# Tuning a nanobody against an Ecp2 domain protein

The starting design was a 113-residue nanobody set against an Ecp2 effector protein domain-containing protein from Sordariomycetes fungi. Every structure and binding outcome here was computed, and none was measured.

Target sequence: MYFAATIALFLGAASSALALPTPNVSTVAAAAAKVLVKVDLPAPNNWLTASRLYPSNVIAAYNAELAAYDAESWNAHILEKCQGFRDCTSTASYQGTNSGSTGGRYWFGEVYRGGPTTAADYERVPDASLGVTNSQMYTIKA

Starting nanobody: QVQLQESGGGLVQAGGSLRLSCAASGNSEYIKNMGWYRQAPGKEREFVAAIDKDGNAYYADSVKGRFTISRDNAKNTVYLQMNSLKPEDTAVYYCASYLPLYWGQGTQVTVSS

Residues are numbered sequentially along each chain, without an antibody numbering scheme.

The nanobody used both its binding loops (CDRs) and its framework. CDR1 and CDR2 lay against the target's Y54, P55 and S56, while CDR3 reached the target's L48, Y94, S99 and G100. From the framework, Y37 and F47 rested on the target's A61 and V58, E44 formed a salt bridge with its K81, and W103 met its N98 and F108.

## Trial 1: L99Y/L101I/Y102E

In CDR3, L99 touched the target's L48, L101 its Y94, and Y102 its S99 and G100. The variant's predicted grip was looser than before, so the starting design stayed.

Y99 moved to the target's V125 and L130, I101 added its F108, and E102 hydrogen-bonded to its S99 but left G100. The new contacts perhaps failed to repay the lost packing.

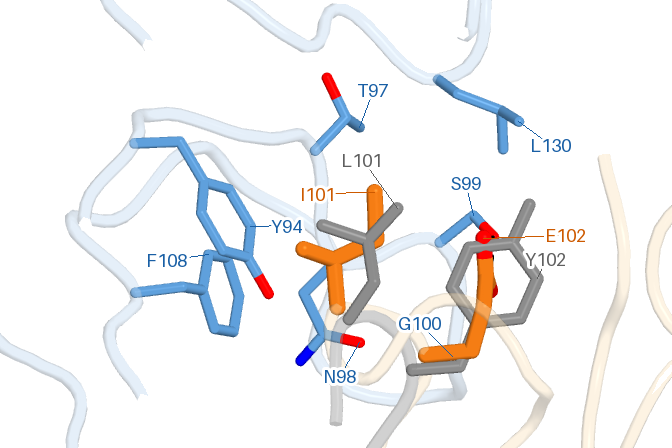
L101I and Y102E near target Y94, S99 and F108, with old side chains gray, new ones orange and target residues blue. Only one of the repeated predictions is pictured each time, with dashes for its possible hydrogen bonds; only those that persist from model to model count as bonds in the text.

## Trial 2: Y30L/D52S/L99S

The binder's Y30 had no steady partner, while D52 touched the target's P55 and L99 its L48. These replacements likely disfavored complex formation and were dropped.

L30 remained unengaged, S52 lost P55, and the binder's new S99 traded L48 for a hydrogen bond to the target's E123. Giving up nonpolar packing may have been the cost.

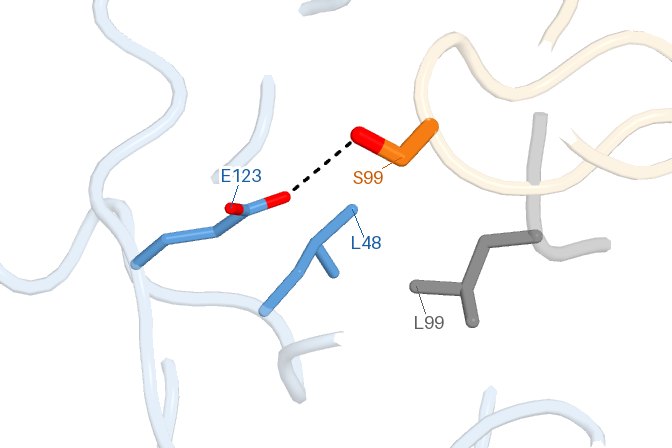
L99S with target L48 and E123, the old binder laid onto the new pose.

## Trial 3: P100A

P100 in CDR3 made no lasting contact with the target. With alanine there, the modelled hold was tighter, and this became the best design so far.

A100 settled against the target's F108. Elsewhere, binder F47 gained the target's A60 and binder D61 a salt bridge to its R113, while N33 lost its Y54. Removing proline's backbone constraint may have let the loop seat better.

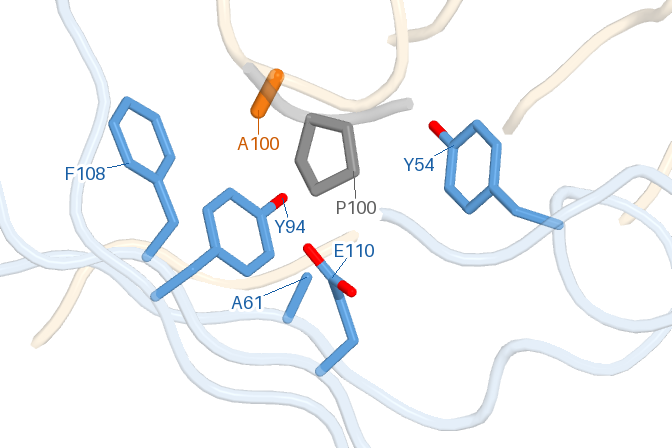
P100A among target A61, Y94, F108 and E110.

## Trial 4: Y30Q/Y58W/L101I

Binder Y30 now hydrogen-bonded to the target's D127 and touched L130. Y58 in CDR2 covered the target's P55 and S56, and L101 its G96 and F108. The modelled interface after these replacements was plausibly far less stable, and they were discarded.

Q30 only grazed D127, W58 kept the same partners, and I101 exchanged G96 for the target's Y94. Binder Y98 also lost the target's L48. Weaker aromatic packing is a possible cause.

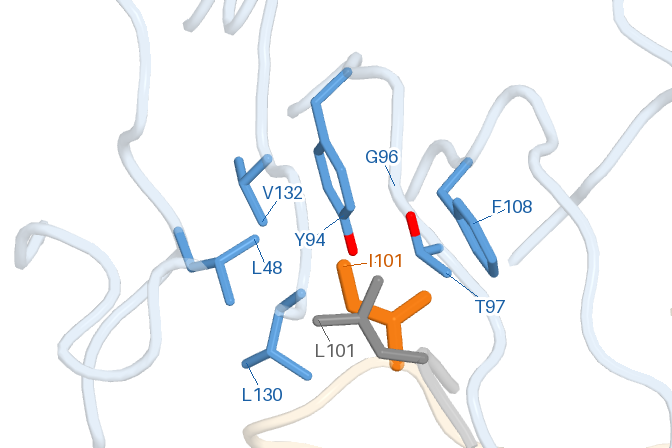
L101I beside target L48, Y94, G96 and F108.

## Trial 5: I31L/D54G/Y98F

Binder I31 and D54 had no steady contacts, while Y98 in CDR3 lay against the target's L48 and L130. Predicted affinity improved, and all three replacements were carried forward.

L31 and G54 stayed unengaged, but F98 added the target's P126, as did Y30, which gave up its bond to D127. L101 gained the target's L48 and a backbone hydrogen bond with its S99. A ring without a hydroxyl may suit this nonpolar patch, although Y98F was never tested alone.

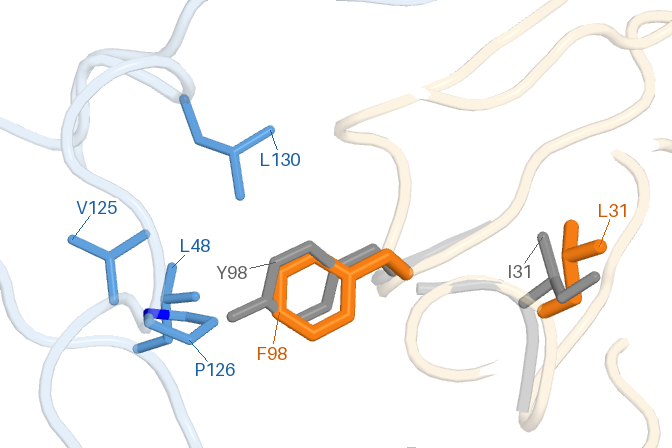
Y98F and I31L with target L48, V125, P126 and L130.

## Trial 6: D52S/Y58K/F98W

Binder D52 brushed the target's P55, Y58 covered its P55 and S56, and F98 met its L48, P126 and L130. This variant's computed grip was far looser, so it was set aside.

S52 lost contact, K58 kept the same partners, and W98 exchanged P126 for the target's V125. Y30 also left P126, and L101 left L48. The larger ring may have crowded its neighbors, or lysine may have replaced tyrosine's flat surface poorly.

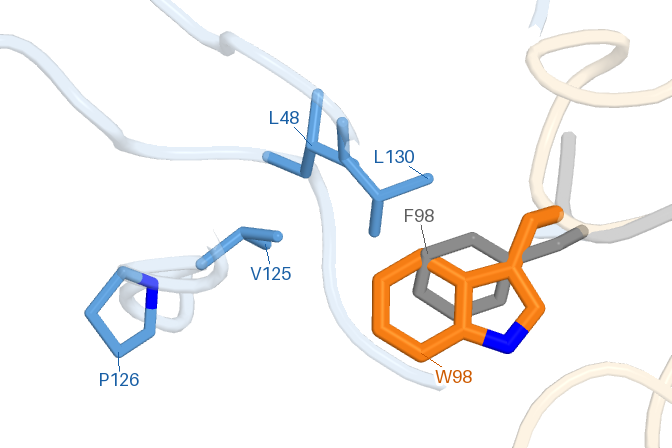
F98W against target L48, V125, P126 and L130.

## Trial 7: F98V

This trial changed only binder F98, which spanned the target's L48, P126 and L130. F98V was predicted to strongly disfavor complex formation, and phenylalanine stayed.

V98 scarcely reached L48 and L130, and Y30 lost P126. Valine is nonpolar but short, which suggests that this position needs reach as well as hydrophobicity.

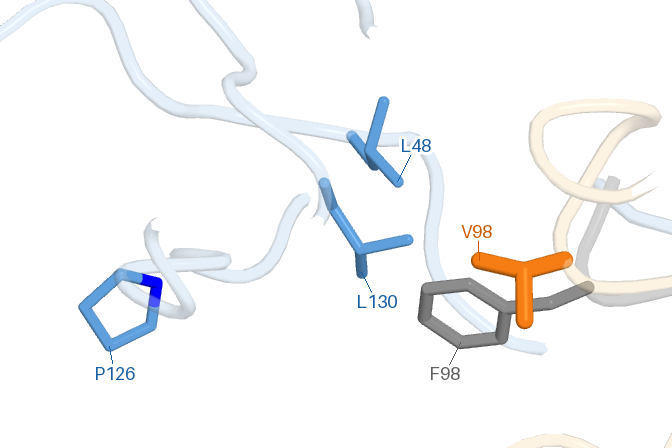
F98V with target L48, P126 and L130.

## Trial 8: N33V/Y58S/A100I

N33 in CDR1 touched the target's P55, Y58 its P55 and S56, and A100 its F108. The expected effect was a much looser hold, and nothing was kept.

V33 added the target's Y54, S58 hydrogen-bonded to the backbone of P55, and I100 still met F108. Both Y30 and F98 lost the target's P126. Removing the ring at 58 or adding bulk at 100 could have been responsible.

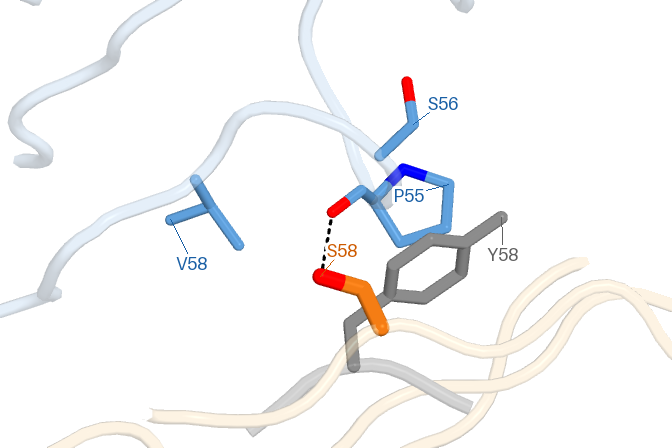
Y58S beside target P55, S56 and V58.

## Trial 9: D52S/K53S/A57G

Of these CDR2 residues, only D52 reached the target, lightly touching P55. The predicted interface afterward was plausibly more stable, making this the best design so far.

S52 still just brushed P55, and S53 and G57 had no steady partners. Binder E44 swapped its salt bridge with the target's K81 for a hydrogen bond to Y69, and A50 eased away from P55. These contacts do not clearly explain the gain.

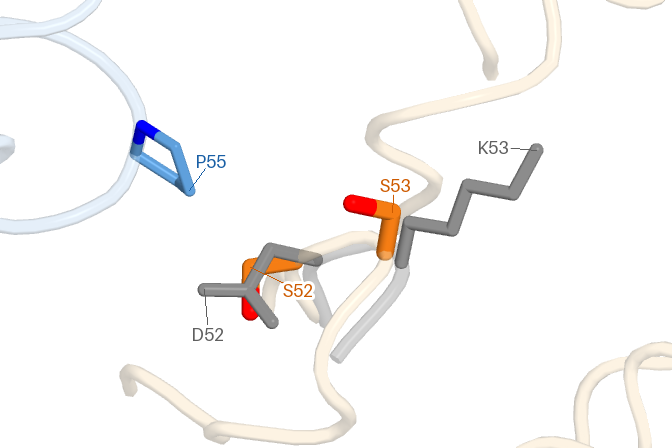
D52S and K53S near target P55.

## Trial 10: F98V/A100V/Y102E

Binder F98 contacted the target's L48, P126 and L130, A100 its F108, and Y102 its S99, G100 and L130. Computed affinity was severely compromised, and the set was dropped.

The nanobody shifted. V98 only skimmed the target's L48 and Y54, V100 left F108 for S99, and E102 hydrogen-bonded to the target's N98 and T102. F98V was costly alone and may account for much of this loss.

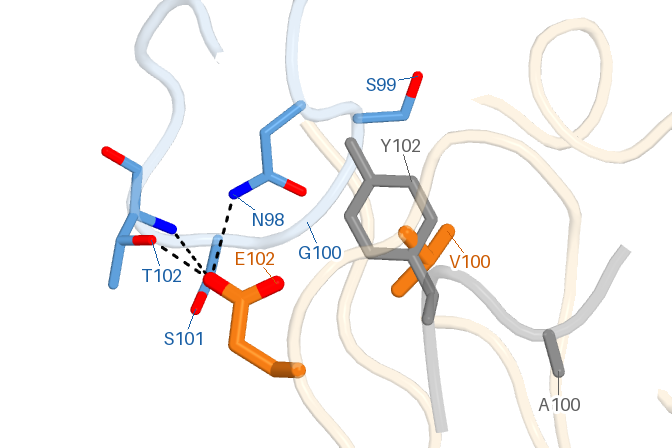
Y102E and A100V near target N98, S99 and T102, the old binder laid onto the new pose.

## Trial 11: A50P/F98I/L101E

A50 in CDR2 grazed the target's Y54 and P55, and F98 occupied its usual nonpolar patch. L101 touched the target's L48, G96, F108 and V132, with a backbone bond to S99. The variant's predicted grip was far looser, and it was not kept.

No reliable bound arrangement emerged, so the new contacts are unknown. A charge in nonpolar surroundings, a missing ring and a backbone-restricting proline are all plausible liabilities.

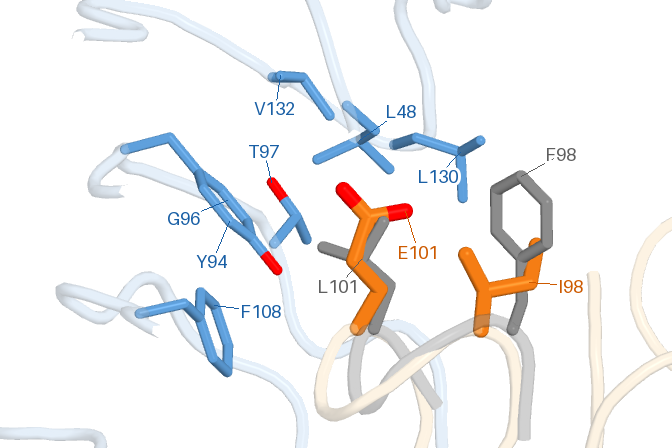
L101E and F98I with target L48, F108, L130 and V132.

## Trial 12: N33D/N56D/A100Q

Binder N33 rested on the target's P55 and A100 on its F108, while N56 had no steady partner. The trio likely disfavored complex formation and was discarded.

D33 kept P55 and D56 remained unengaged. Q100 kept F108, added the target's A61, and hydrogen-bonded to its E110 and the backbone of Y62 and G109. However, binder R45 lost its backbone bond with the target's N63. The new bonds may not have repaid the cost of stripping water from glutamine.

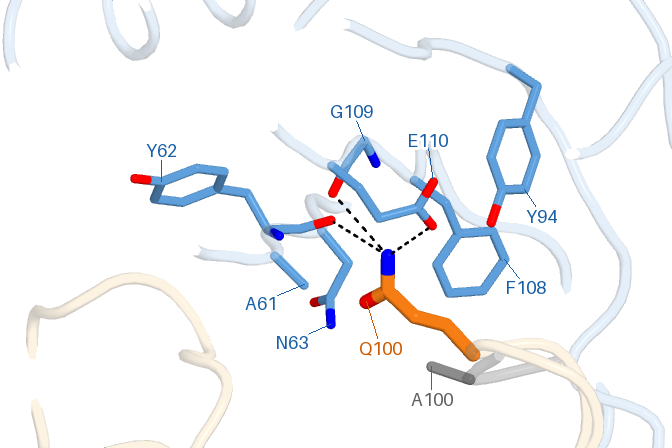
A100Q among target Y62, F108, G109 and E110.

## Trial 13: S52D/Y58W/Y102F

Binder S52 brushed the target's P55, Y58 covered its P55 and S56, and Y102 met its S99, G100 and L130. The modelled hold became much looser, and the best design so far stood.

D52 lost contact, W58 kept the same partners, and F102 added the target's N98. Binder Y30 lost the target's P126, and R45 its bond to N63. The local contacts do little to explain so large a drop.

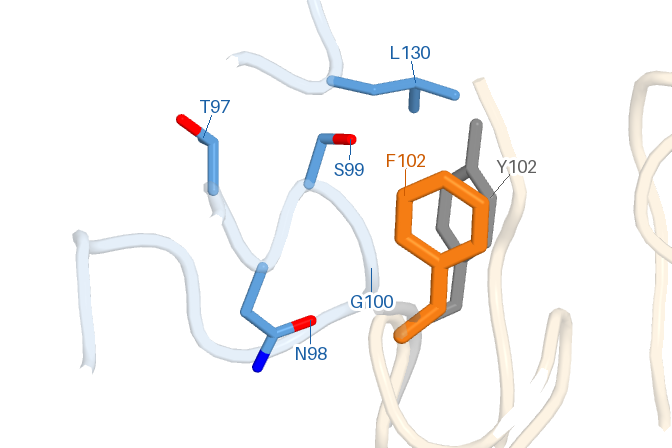
Y102F beside target N98, S99, G100 and L130.

## Trial 14: Y30K/N33D/Y102V

Binder Y30 lay on the target's P126 and L130, N33 on its P55, and Y102 on its S99, G100 and L130. The computed interface was plausibly far less stable, so these replacements were dropped.

The pose moved. D33 kept P55, but K30 found no steady partner and V102 lost L130. Removing both rings around L130 probably contributed.

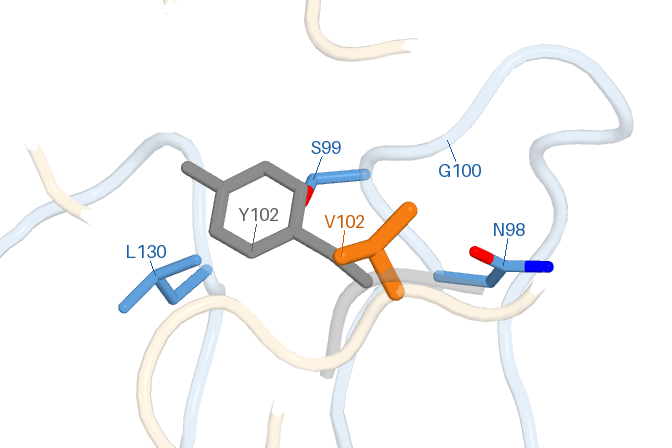
Y102V near target N98, S99, G100 and L130.

## Trial 15: Y30S

Here Y30 alone was replaced, the CDR1 residue covering the target's P126 and L130. Predicted affinity was compromised, and tyrosine stayed.

S30 made no lasting contact, and binder E44 and R45 lost their hydrogen bonds to the target's Y69 and N63. Serine was presumably too short to reach the patch.

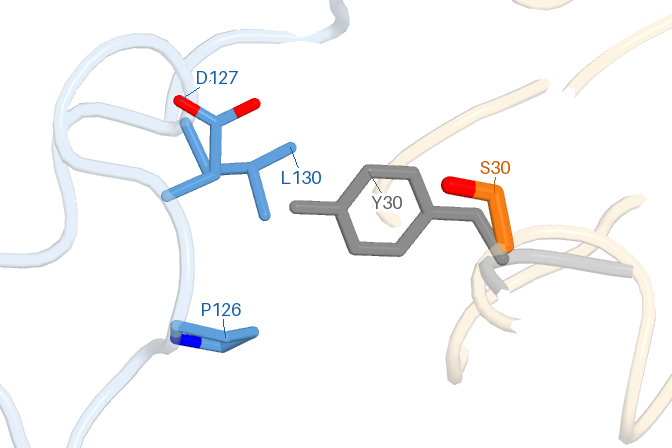
Y30S with target P126, D127 and L130.

## Trial 16: S52I

S52 in CDR2 made only glancing contact with the target's P55. The S52I variant's predicted grip was about the same as before, so serine was retained.

I52 and A50 both settled against P55, while binder F47 lost the target's A60. Gains and losses may have cancelled, or packing here may matter little.

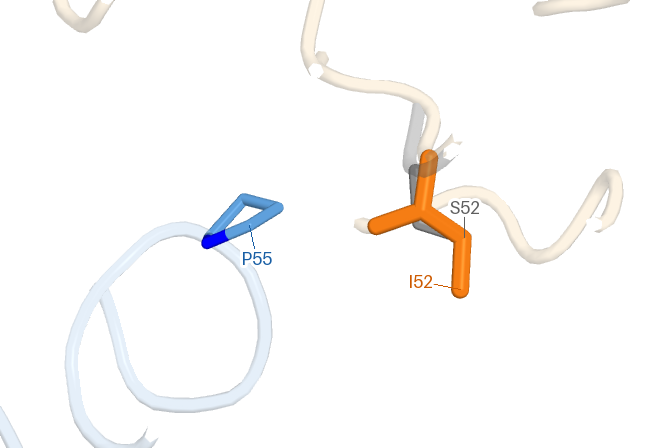
S52I beside target P55.

## Trial 17: Y30N

Asparagine replaced binder Y30, whose ring rested on the target's P126 and L130. Y30N was predicted to strongly disfavor complex formation and was not kept.

Like serine, N30 had no steady partner, and the same framework hydrogen bonds disappeared. Both results suggest that the ring's packing matters, though the contacts do not explain why asparagine fared worse.

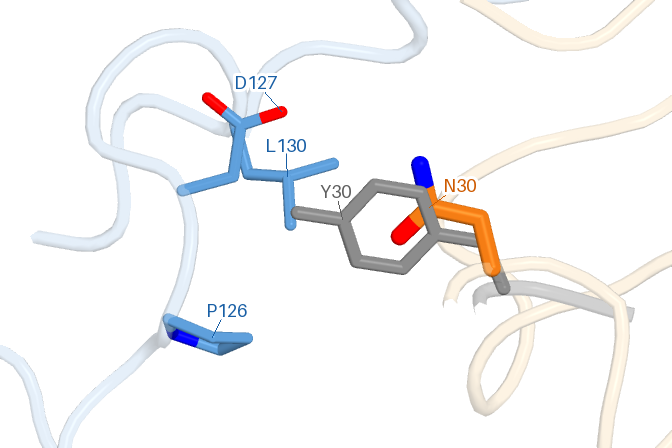
Y30N with target P126, D127 and L130.

## The resulting design: I31L/D52S/K53S/D54G/A57G/Y98F/P100A

The overall best design came from trial 9 and included the replacements from trials 3 and 5. Its predicted binding was far better than the starting design's, and its interface was modelled with confidence.

Final nanobody: QVQLQESGGGLVQAGGSLRLSCAASGNSEYLKNMGWYRQAPGKEREFVAAISSGGNGYYADSVKGRFTISRDNAKNTVYLQMNSLKPEDTAVYYCASFLALYWGQGTQVTVSS

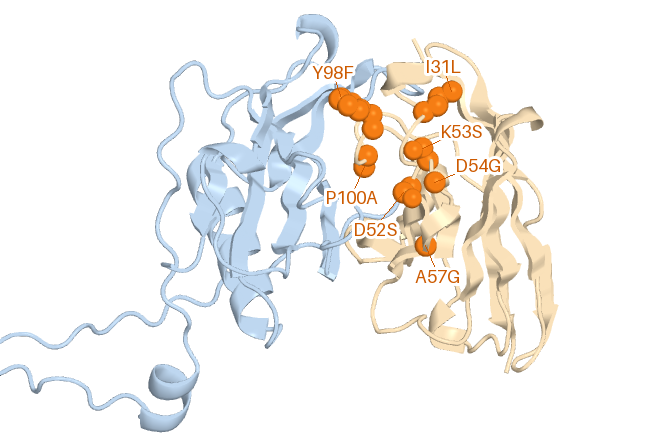
The whole final complex, with the target pale blue, the binder pale orange and side chains that differ from the start as orange spheres.

## What this target wants from a binder

The predictions favor aromatic side chains on the target's nonpolar patch of L48, P126 and L130. The binder's F98 and Y30 have the clearest support, since smaller replacements at either position hurt on their own. They also favor alanine over proline at 100, against the target's F108. Larger residues there appeared only in combinations that lost ground.

With less certainty, because these positions always changed in company, they favor leucines at binder 99 and 101, tyrosine at 102 along the target's S99 and G100, and tyrosine at 58 over its P55 and S56. Binder position 52 accepted serine or isoleucine. The framework's Y37, E44, R45, F47 and W103 supplied further packing and hydrogen bonds but were never varied.

The predictions argue against shrinking the rings at 30 and 98 and, more tentatively, against trading CDR3's packing for polar or charged side chains. Several variants gained hydrogen bonds and were still predicted to bind more weakly.